The target is the endoribonuclease YbeY from an Acidimicrobiaceae bacterium: MGHTRVTNVSGSSSPAGSTRVHVDVDDRQQAHQFDIDHLVALLASTLAAQHDPLQAGPGQDAAVEQEAEVGLAFISLDEMAELNTAHMGGSGPTDVLAFPIDGVAPAGSIPAGQPAMFGDIVICPAMADRAPQSLADELALLVVHGALHLLGHDHAEPDEAALMKGLEQEMLEQFHKS

The starting design was a 67-residue minibinder: MKTPREIFKEIEKETKELVKEIKKAGYANLEQRKKKFRKNRELLRLFFDNSQDKELQKKTFKVIKML

The predicted pose of the binder on its target:
């Protein structure tokens, strides 16, 4: 249904191992055009950089190549309004939702060496287009934001919000604006 | 040819069994985690494809929340 894209990305800017991220893309909207290939690369780079290989457990070699799966969907304003209403109980559309799998699993519950199943990010470009920055920059922010949510980050508390915002800025500086 | 409600019933049954298996065995089984990833995507697509059937959408999202 969507397009599967495979991106082979080093696990961080350090000399540690690499992660092969399989991104399943589903663009369901037609109102906006943007650089999907760039956003896929940004998503893969963010997940690879921020995924902690030590969650793989004792004995995992940092040089070991890791596999990962993630979904990225772009949906219409009406589709997001319906989804967010079901998710949040009537709030109308929002710009991004994340549906994590491994990032919210209990610590230590996933055996070493297994591929990561990160989950799905769902973005509404029509909502992104309402932000004061360019559509390209806002979509990049939402991709990074969604990726951090898939990894279990949250911004409910002030310290969590500050950390997550700092990570967002770091990933955008490294992979989007460079 | 299966209708969207027939497709939902199959996915719902498979998802309920998968959730039970994961609860019993934990997150150790890679194939079950792969199925969970695929079921999430199938349910989201079913949700988006059936905007004219709000009851189906509501039921579909309840299954998404089980995952």
């Amino acid at each position: 249904m969507g397009h599967t894209r495979v991106t082979n990305v080093s696990g961080s800017s350090s000399p540690a191992g690499s992660t092969r991220v399989h991104v399943d893309v589903d663009d369901r909207q037609q109102a906006h055009q943007f650089d999907i290939d760039h956003l896929v690369a940004l998503l893969a780079s963010t997940l690879a950089a921020q995924h902690d290989p030590l969650q793989a457990g004792p004995g995992q070699d940092a040089a070991v190549e890791q596999e990962a799966e993630v979904g990225l969907a772009f949906i219409s304003l009406d589709e997001m309004a319906e989804l967010n209403t079901a998710h949040m109980g009537g709030s109308g559309p929002t710009d991004v939702l994340a549906f994590p799998i491994d990032g919210v699993a209990p610590a230590g519950s996933i055996p070493a060496g297994q591929p990561a199943m990160f989950g799905d990010i769902v973005i509404c470009p029509a909502m992104a287009d309402r932000a004061p920055q360019s559509l390209a920059d806002e979509l990049a922010l939402l991709v990074v934001h969604g990726a951090l949510h898939l990894l279990g980050h949250d911004h409910a508390e002030p310290d969590e919000a500050a950390l997550m915002k700092g990570l967002e800025q770091e990933m955008l500086e490294q992979f989007h604006k460079s | 040819m299966k209708t969207p409600r027939e497709i939902f019933k199959e996915i719902e049954k498979e998802t309920k069994e998968l959730v039970k298996e994961i609860k019993k065995a934990g997150y150790a089984n890679l194939e079950q985690r792969k199925k969970k990833f695929r079921k999430n995507r199938e349910l989201l697509r079913l949700f988006f494809d059936n905007s004219q059937d709000k009851e189906l959408q509501k039921k579909t999202f309840k299954v998404i929340k089980m995952l």

The site combined a hydrophobic surface with scattered charges. On the target, I75, F99 and the helical residues L83, A86 and H87 lay near the acidic E79 and E82. Strands supplied D24, D26, E69 and D120, while loops supplied R28, I101, D102 and the stretch from I110 to M117. The binder met this surface mainly with its second helix, helped by the preceding loop and the third helix. All structures and changes in binding described here came from computation, and none was measured.

Trial 1 introduced N40Q into the starting design and was predicted to impair binding severely. The binder's N40 had only grazed the target's F99, I101 and D120. Glutamine keeps the amide and reaches one carbon further, but the variant could not be placed reliably on the target, so no contacts explained the loss.

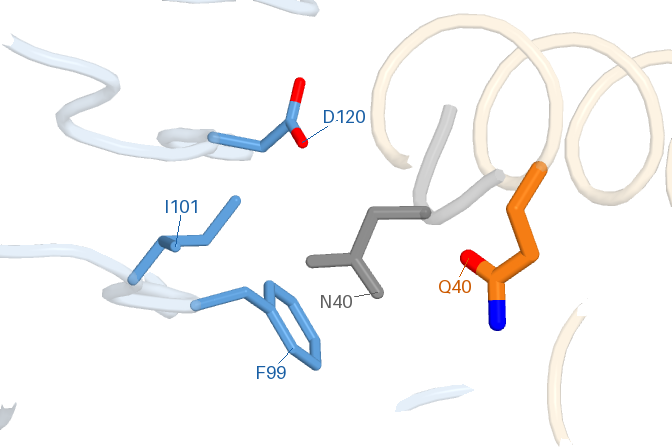
N40Q overlaid on the starting pose near F99, I101 and D120, with the old side chain in gray, the new one in orange and target residues in blue. Dashes in these pictures mark polar contacts in a single prediction; the text goes by what most predictions agree on, which may be fewer bonds.

With L30V/R41Q in trial 2, the modelled interface deteriorated sharply. The binder's L30 had rested on the target's P115, and R41 had formed salt bridges with D24 and D120. The binder now took a different pose, in which V30 lay against F99 and Q41 had no lasting partner. Neither substitution could be blamed individually.

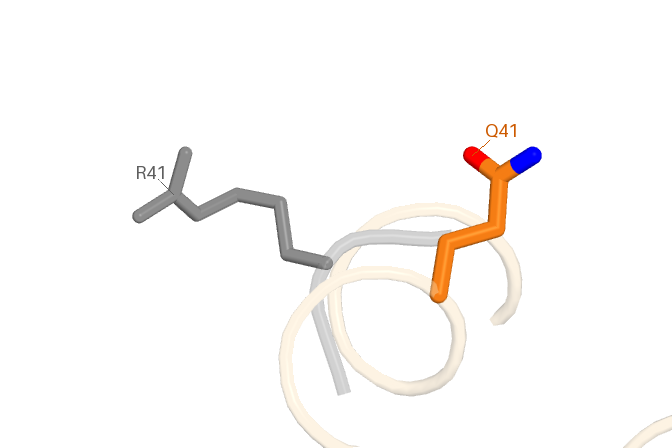
R41Q, with the old binder overlaid on the new pose and no target residue near enough to draw.

Trial 3, R45I, gave a much poorer predicted binder. Arginine here had touched the target's M1 and paired with D26, despite the like charge of R28 nearby. Isoleucine offers an aspartate no charge, which may be why no dependable pose emerged.

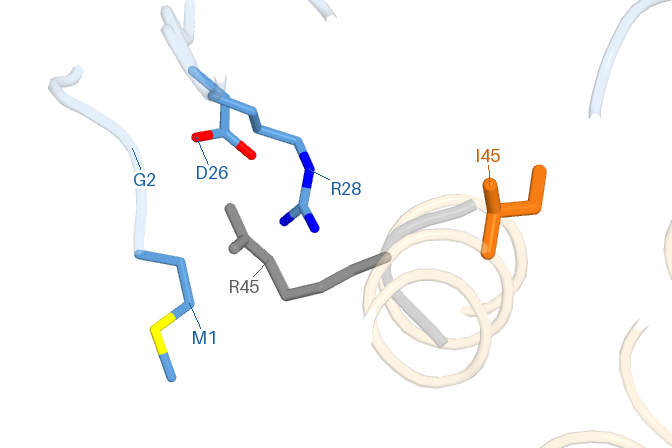
R45I overlaid on the starting pose near target M1, D26 and R28.

F37L, in trial 4, underperformed badly in silico. The binder's F37 had spread across the target's E69, V70, I101, M117 and G119. The variant's placement was uncertain, suggesting that leucine, although hydrophobic, could not replace the broad, flat ring.

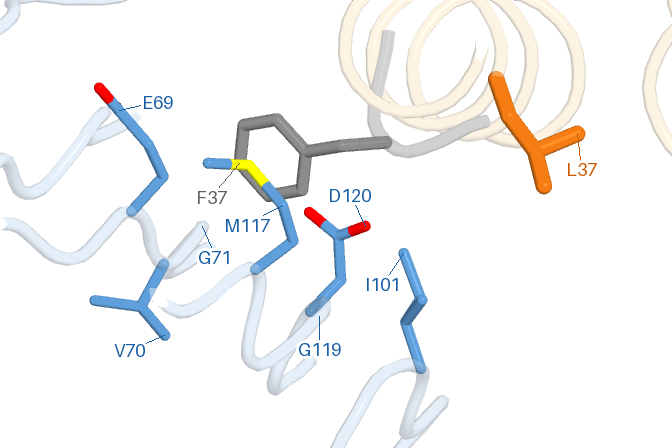
F37L overlaid on the starting pose among target E69, V70, I101, M117 and G119.

Trial 5 combined R33T/K36Y and was predicted to impair binding greatly. The binder's R33 had tied into the target's loops through a salt bridge with D102, packing on I110, and hydrogen bonds to Q114 and the P115 backbone. K36 had leaned on I101. Threonine is short and uncharged, a plausible cause, but the pose was unresolved and the tyrosine's share unknown.

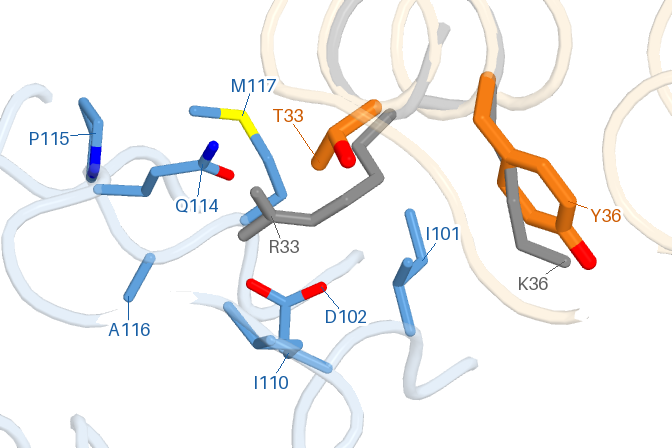
R33T/K36Y overlaid on the starting pose near target I101, D102, I110, Q114 and P115.

In trial 6, A28N made a poorer predicted binder. This binder loop position still touched the target's P111 but lost its backbone hydrogen bond to Q114. The neighbouring Y27 left the target's P106 and S109 and bonded to D102, so the larger side chain apparently shifted the loop.

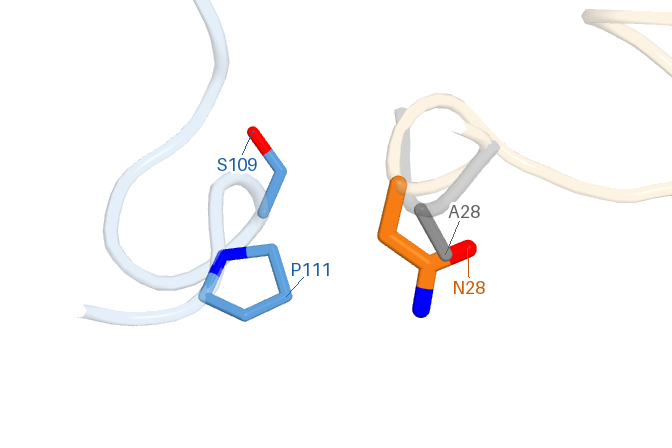
A28N beside target S109 and P111.

Trial 7 tested F37R/F48L, and the modelled interface deteriorated greatly. The binder's R37 formed salt bridges with the target's E69 and D120 and still touched I101 and M117, but gave up V70 and G119. L48 kept the phenylalanine's contacts with R28, I75 and E79 while losing L83. The new charge pairs evidently did not offset the lost packing, though the two substitutions were not separated.

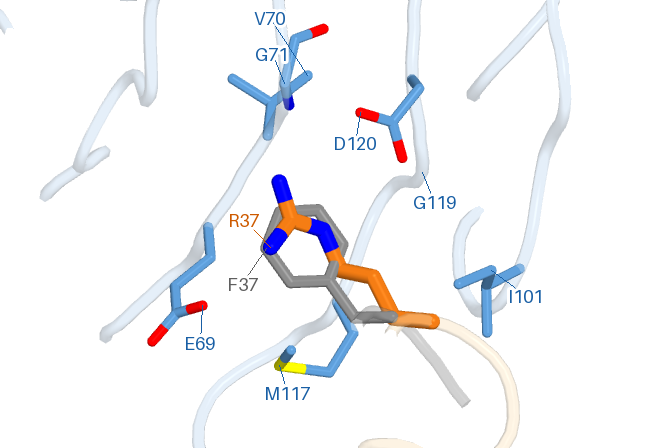
F37R among target E69, V70, I101, M117, G119 and D120.

R45E, in trial 8, was predicted to impair binding heavily and yielded no trustworthy pose. Glutamate might have complemented the target's R28, but it replaced the salt bridge to D26 with a likely repulsion. Together with R45I, this suggested a preference for positive charge here.

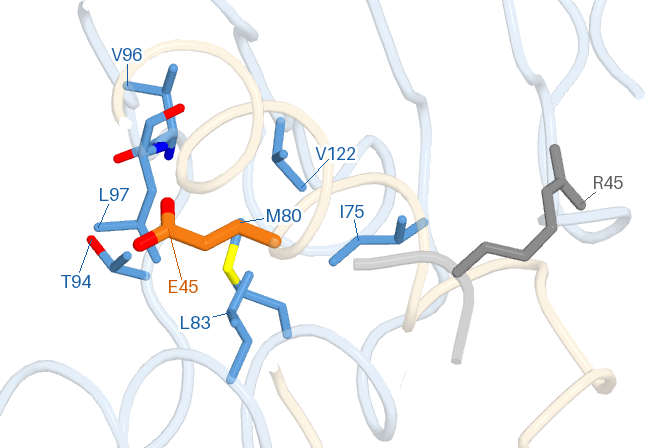
R45E overlaid on the starting pose, with target I75, M80, L83, V96 and V122 drawn.

Trial 9, F48R, also underperformed by a wide margin in silico, and its placement was unreliable. The phenylalanine had covered the target's I75 and L83 between R28 and E79. Arginine would put a charge on that hydrophobic patch and next to another arginine, both probably costly.

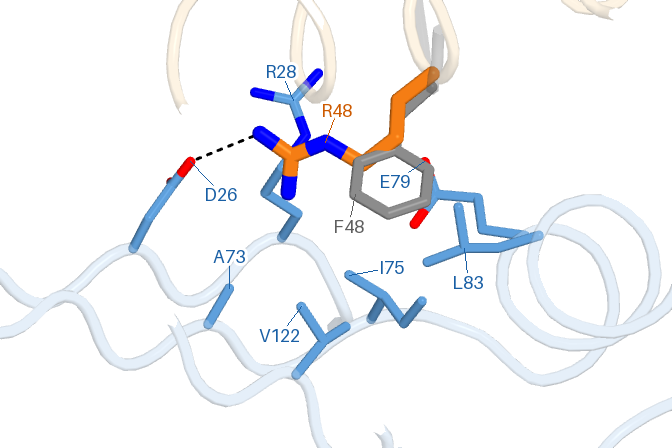
F48R near target R28, I75, E79 and L83.

With A28T in trial 10, the modelled interface deteriorated. Threonine preserved both the packing on the target's P111 and the backbone bond to Q114. The losses came elsewhere, as the binder's R33 left I110 and R41 lost its salt bridge to D120. Since asparagine had also fared worse, a small side chain seemed to suit this position.

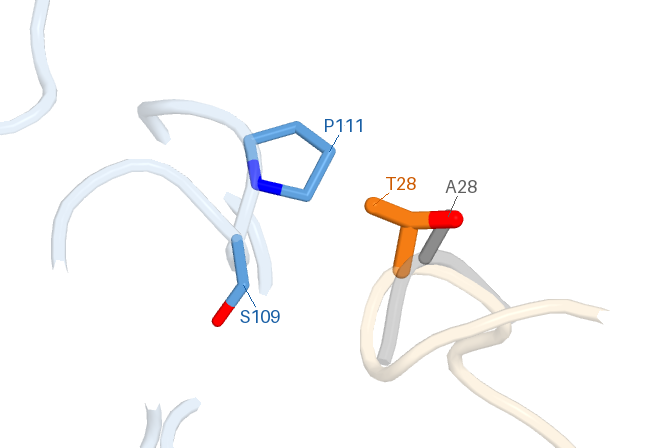
A28T beside target S109 and P111.

Trial 11 made K36M, which was predicted to improve binding and became the best design so far. Both side chains lay against the target's I101, but methionine does so without bringing a charge to a hydrophobic partner, a likely reason for the gain. The binder's R33 added contact with M117, while Y27 withdrew from A105, P106 and S109, contacts that therefore looked dispensable.

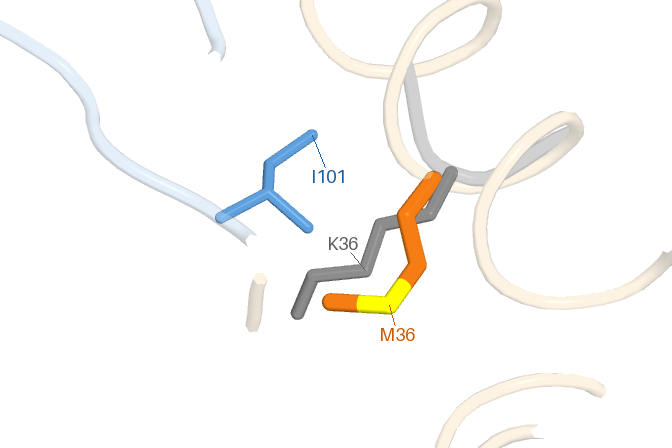
K36M against target I101.

Trial 12 added R41Q to the K36M design and outperformed it in silico, so both substitutions were carried forward. Salt bridges to the target's D24 and D120 gave way to a hydrogen bond and packing with D120 alone. A compact neutral amide may have fitted there at a lower cost in desolvation. The result cast suspicion on L30V in trial 2, although that design had also lacked M36.

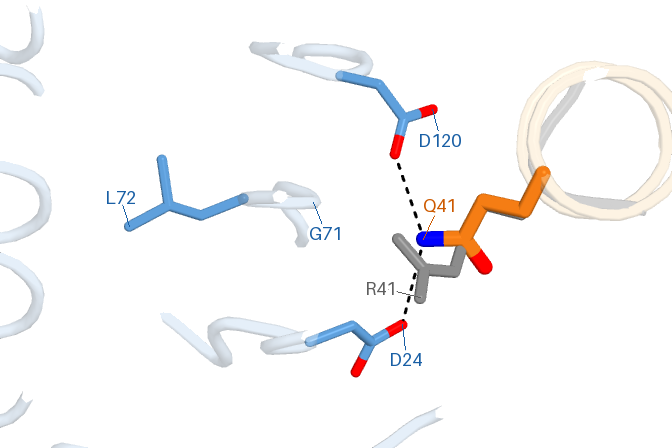
R41Q near target D24, G71, L72 and D120.

R33H, in trial 13, produced a far poorer predicted binder. Histidine merely brushed the target's Q114 and M117, losing the D102 salt bridge, the packing on I110 and the hydrogen bonds to Q114 and P115. Changed alone this time, the position appeared to need the reach and charge of arginine.

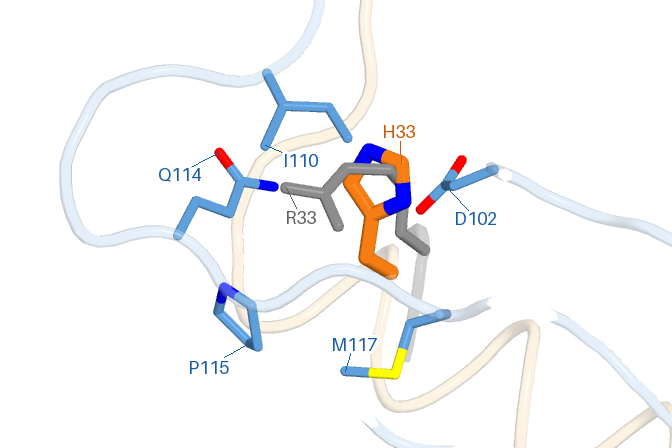
R33H near target D102, I110, Q114, P115 and M117.

In trial 14, L44I was predicted to impair binding severely. Isoleucine touched the target's F99 and D120 just as leucine had, and the binder's F48 even gained V122, so the contacts did not account for the result. Branching close to the backbone may have suited the helix or the local fit less well.

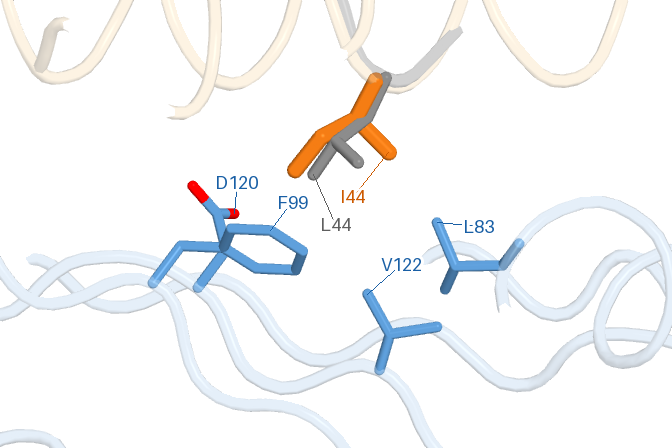
L44I among target L83, F99, D120 and V122.

Trial 15 brought N40Q/F61Y into the K36M/R41Q design, and the modelled interface improved, making this the best design so far. The binder's N40 had by now been hydrogen bonded to the target's D120. Q40 kept that bond, added one to the F99 backbone, and packed against F99 and I101. Y61 retained the ring's contacts with L83, A86 and H87, reached F99 and hydrogen bonded to H87. Neither substitution was tested alone in this background, but the contrast with trial 1 suggested that the effect of Q40 depended on the other changes.

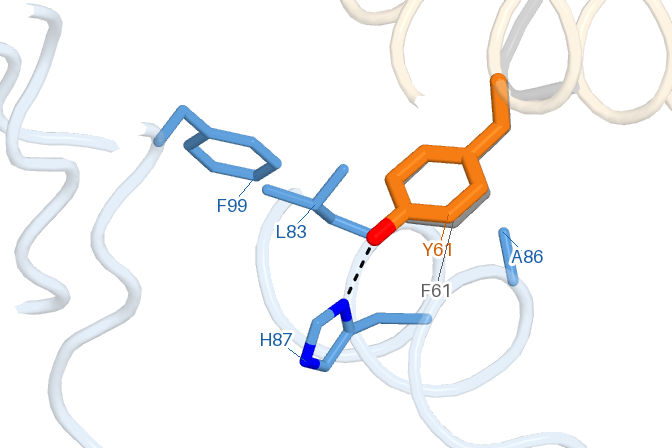
F61Y beside target L83, A86, H87 and F99.

K54Y/Y61M, in trial 16, left predicted binding about the same and was not kept. At binder position 54, a salt bridge with the target's E82 became a packing contact, and M61 touched only A86 and H87. New bonds to E82 from the binder's S51 and Q52 backbone may have compensated.

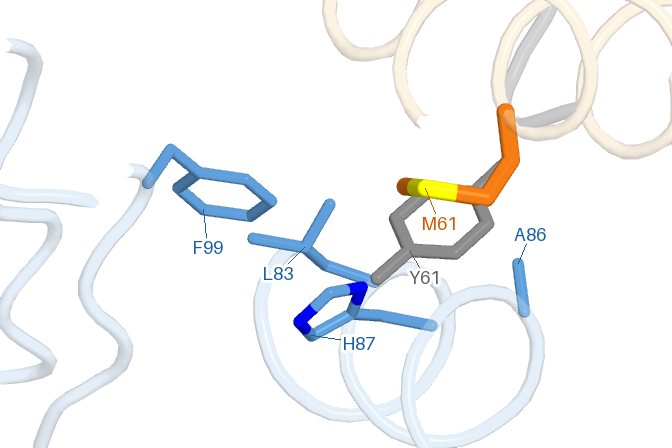
Y61M near target L83, A86, H87 and F99.

Trial 17 took Y61M alone and performed comparably in silico, so tyrosine stayed. Methionine covered the target's L83, A86 and H87 but lost F99 and the hydrogen bond to H87, while the binder's K65 reached the H87 backbone. Hydrophobic coverage thus seemed to matter more here than the tyrosine hydroxyl.

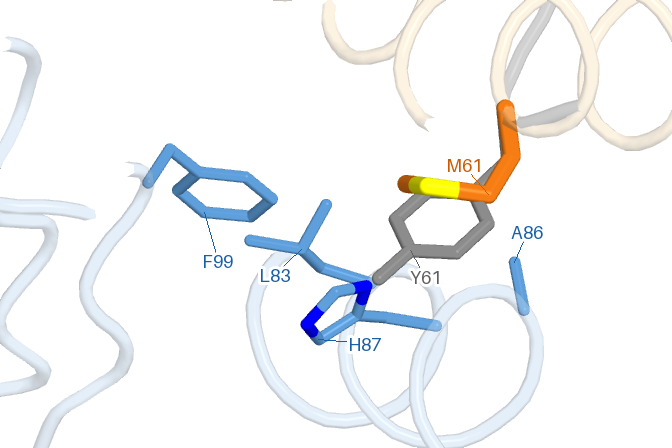
Y61M with target L83, A86, H87 and F99.

With R45K in trial 18, predicted binding was essentially unchanged, and arginine was retained. Lysine remained near the target's R28 and no longer formed the salt bridge with D26. Set against isoleucine and glutamate in the starting design, this implied that positive charge near an acidic surface mattered more than that particular pair.

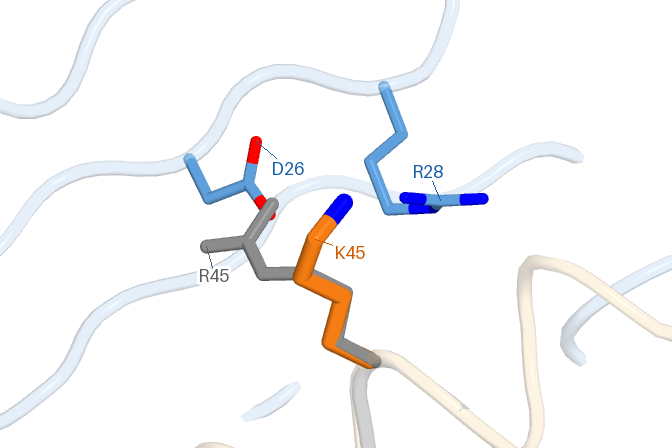
R45K near target D26 and R28.

The best design overall came from trial 15 and carried K36M/N40Q/R41Q/F61Y. It was a far better predicted binder than the starting design, with a confidently modelled interface: MKTPREIFKEIEKETKELVKEIKKAGYANLEQRKKMFRKQQELLRLFFDNSQDKELQKKTYKVIKML

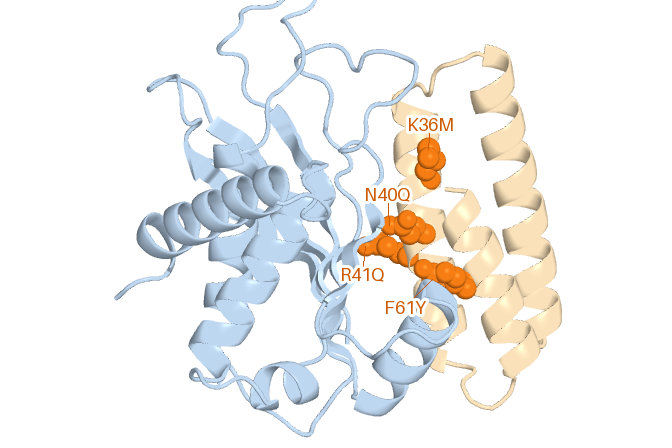
The final complex, with the target in pale blue, the binder in pale orange and the substituted side chains as orange spheres.

The predictions favored a binder whose second helix laid well-fitted hydrophobic side chains along the site: F37 over the target's V70, M117 and G119, L44 against F99, and F48 over I75 and L83. Methionine was preferred to lysine at binder position 36, beside the target's I101. On the third helix, position 61 accepted tyrosine or methionine against L83, A86 and H87.

Among the binder's polar residues, the predictions favored arginine at 33 for the target's D102, Q114 and P115, and either arginine or lysine at 45 near D26. Neutral glutamine suited position 41 opposite D120, whereas glutamine at 40 did well only alongside M36, Q41 and Y61.

The changes to avoid, on these predictions, were leucine at 37, isoleucine at 44, arginine on the hydrophobic patches under 37 and 48, shorter side chains at 33, loss of positive charge at 45, and asparagine or threonine in place of the binder's A28. Extra salt bridges were a poor guide to predicted binding at this site, where shape and packing appeared to count for more.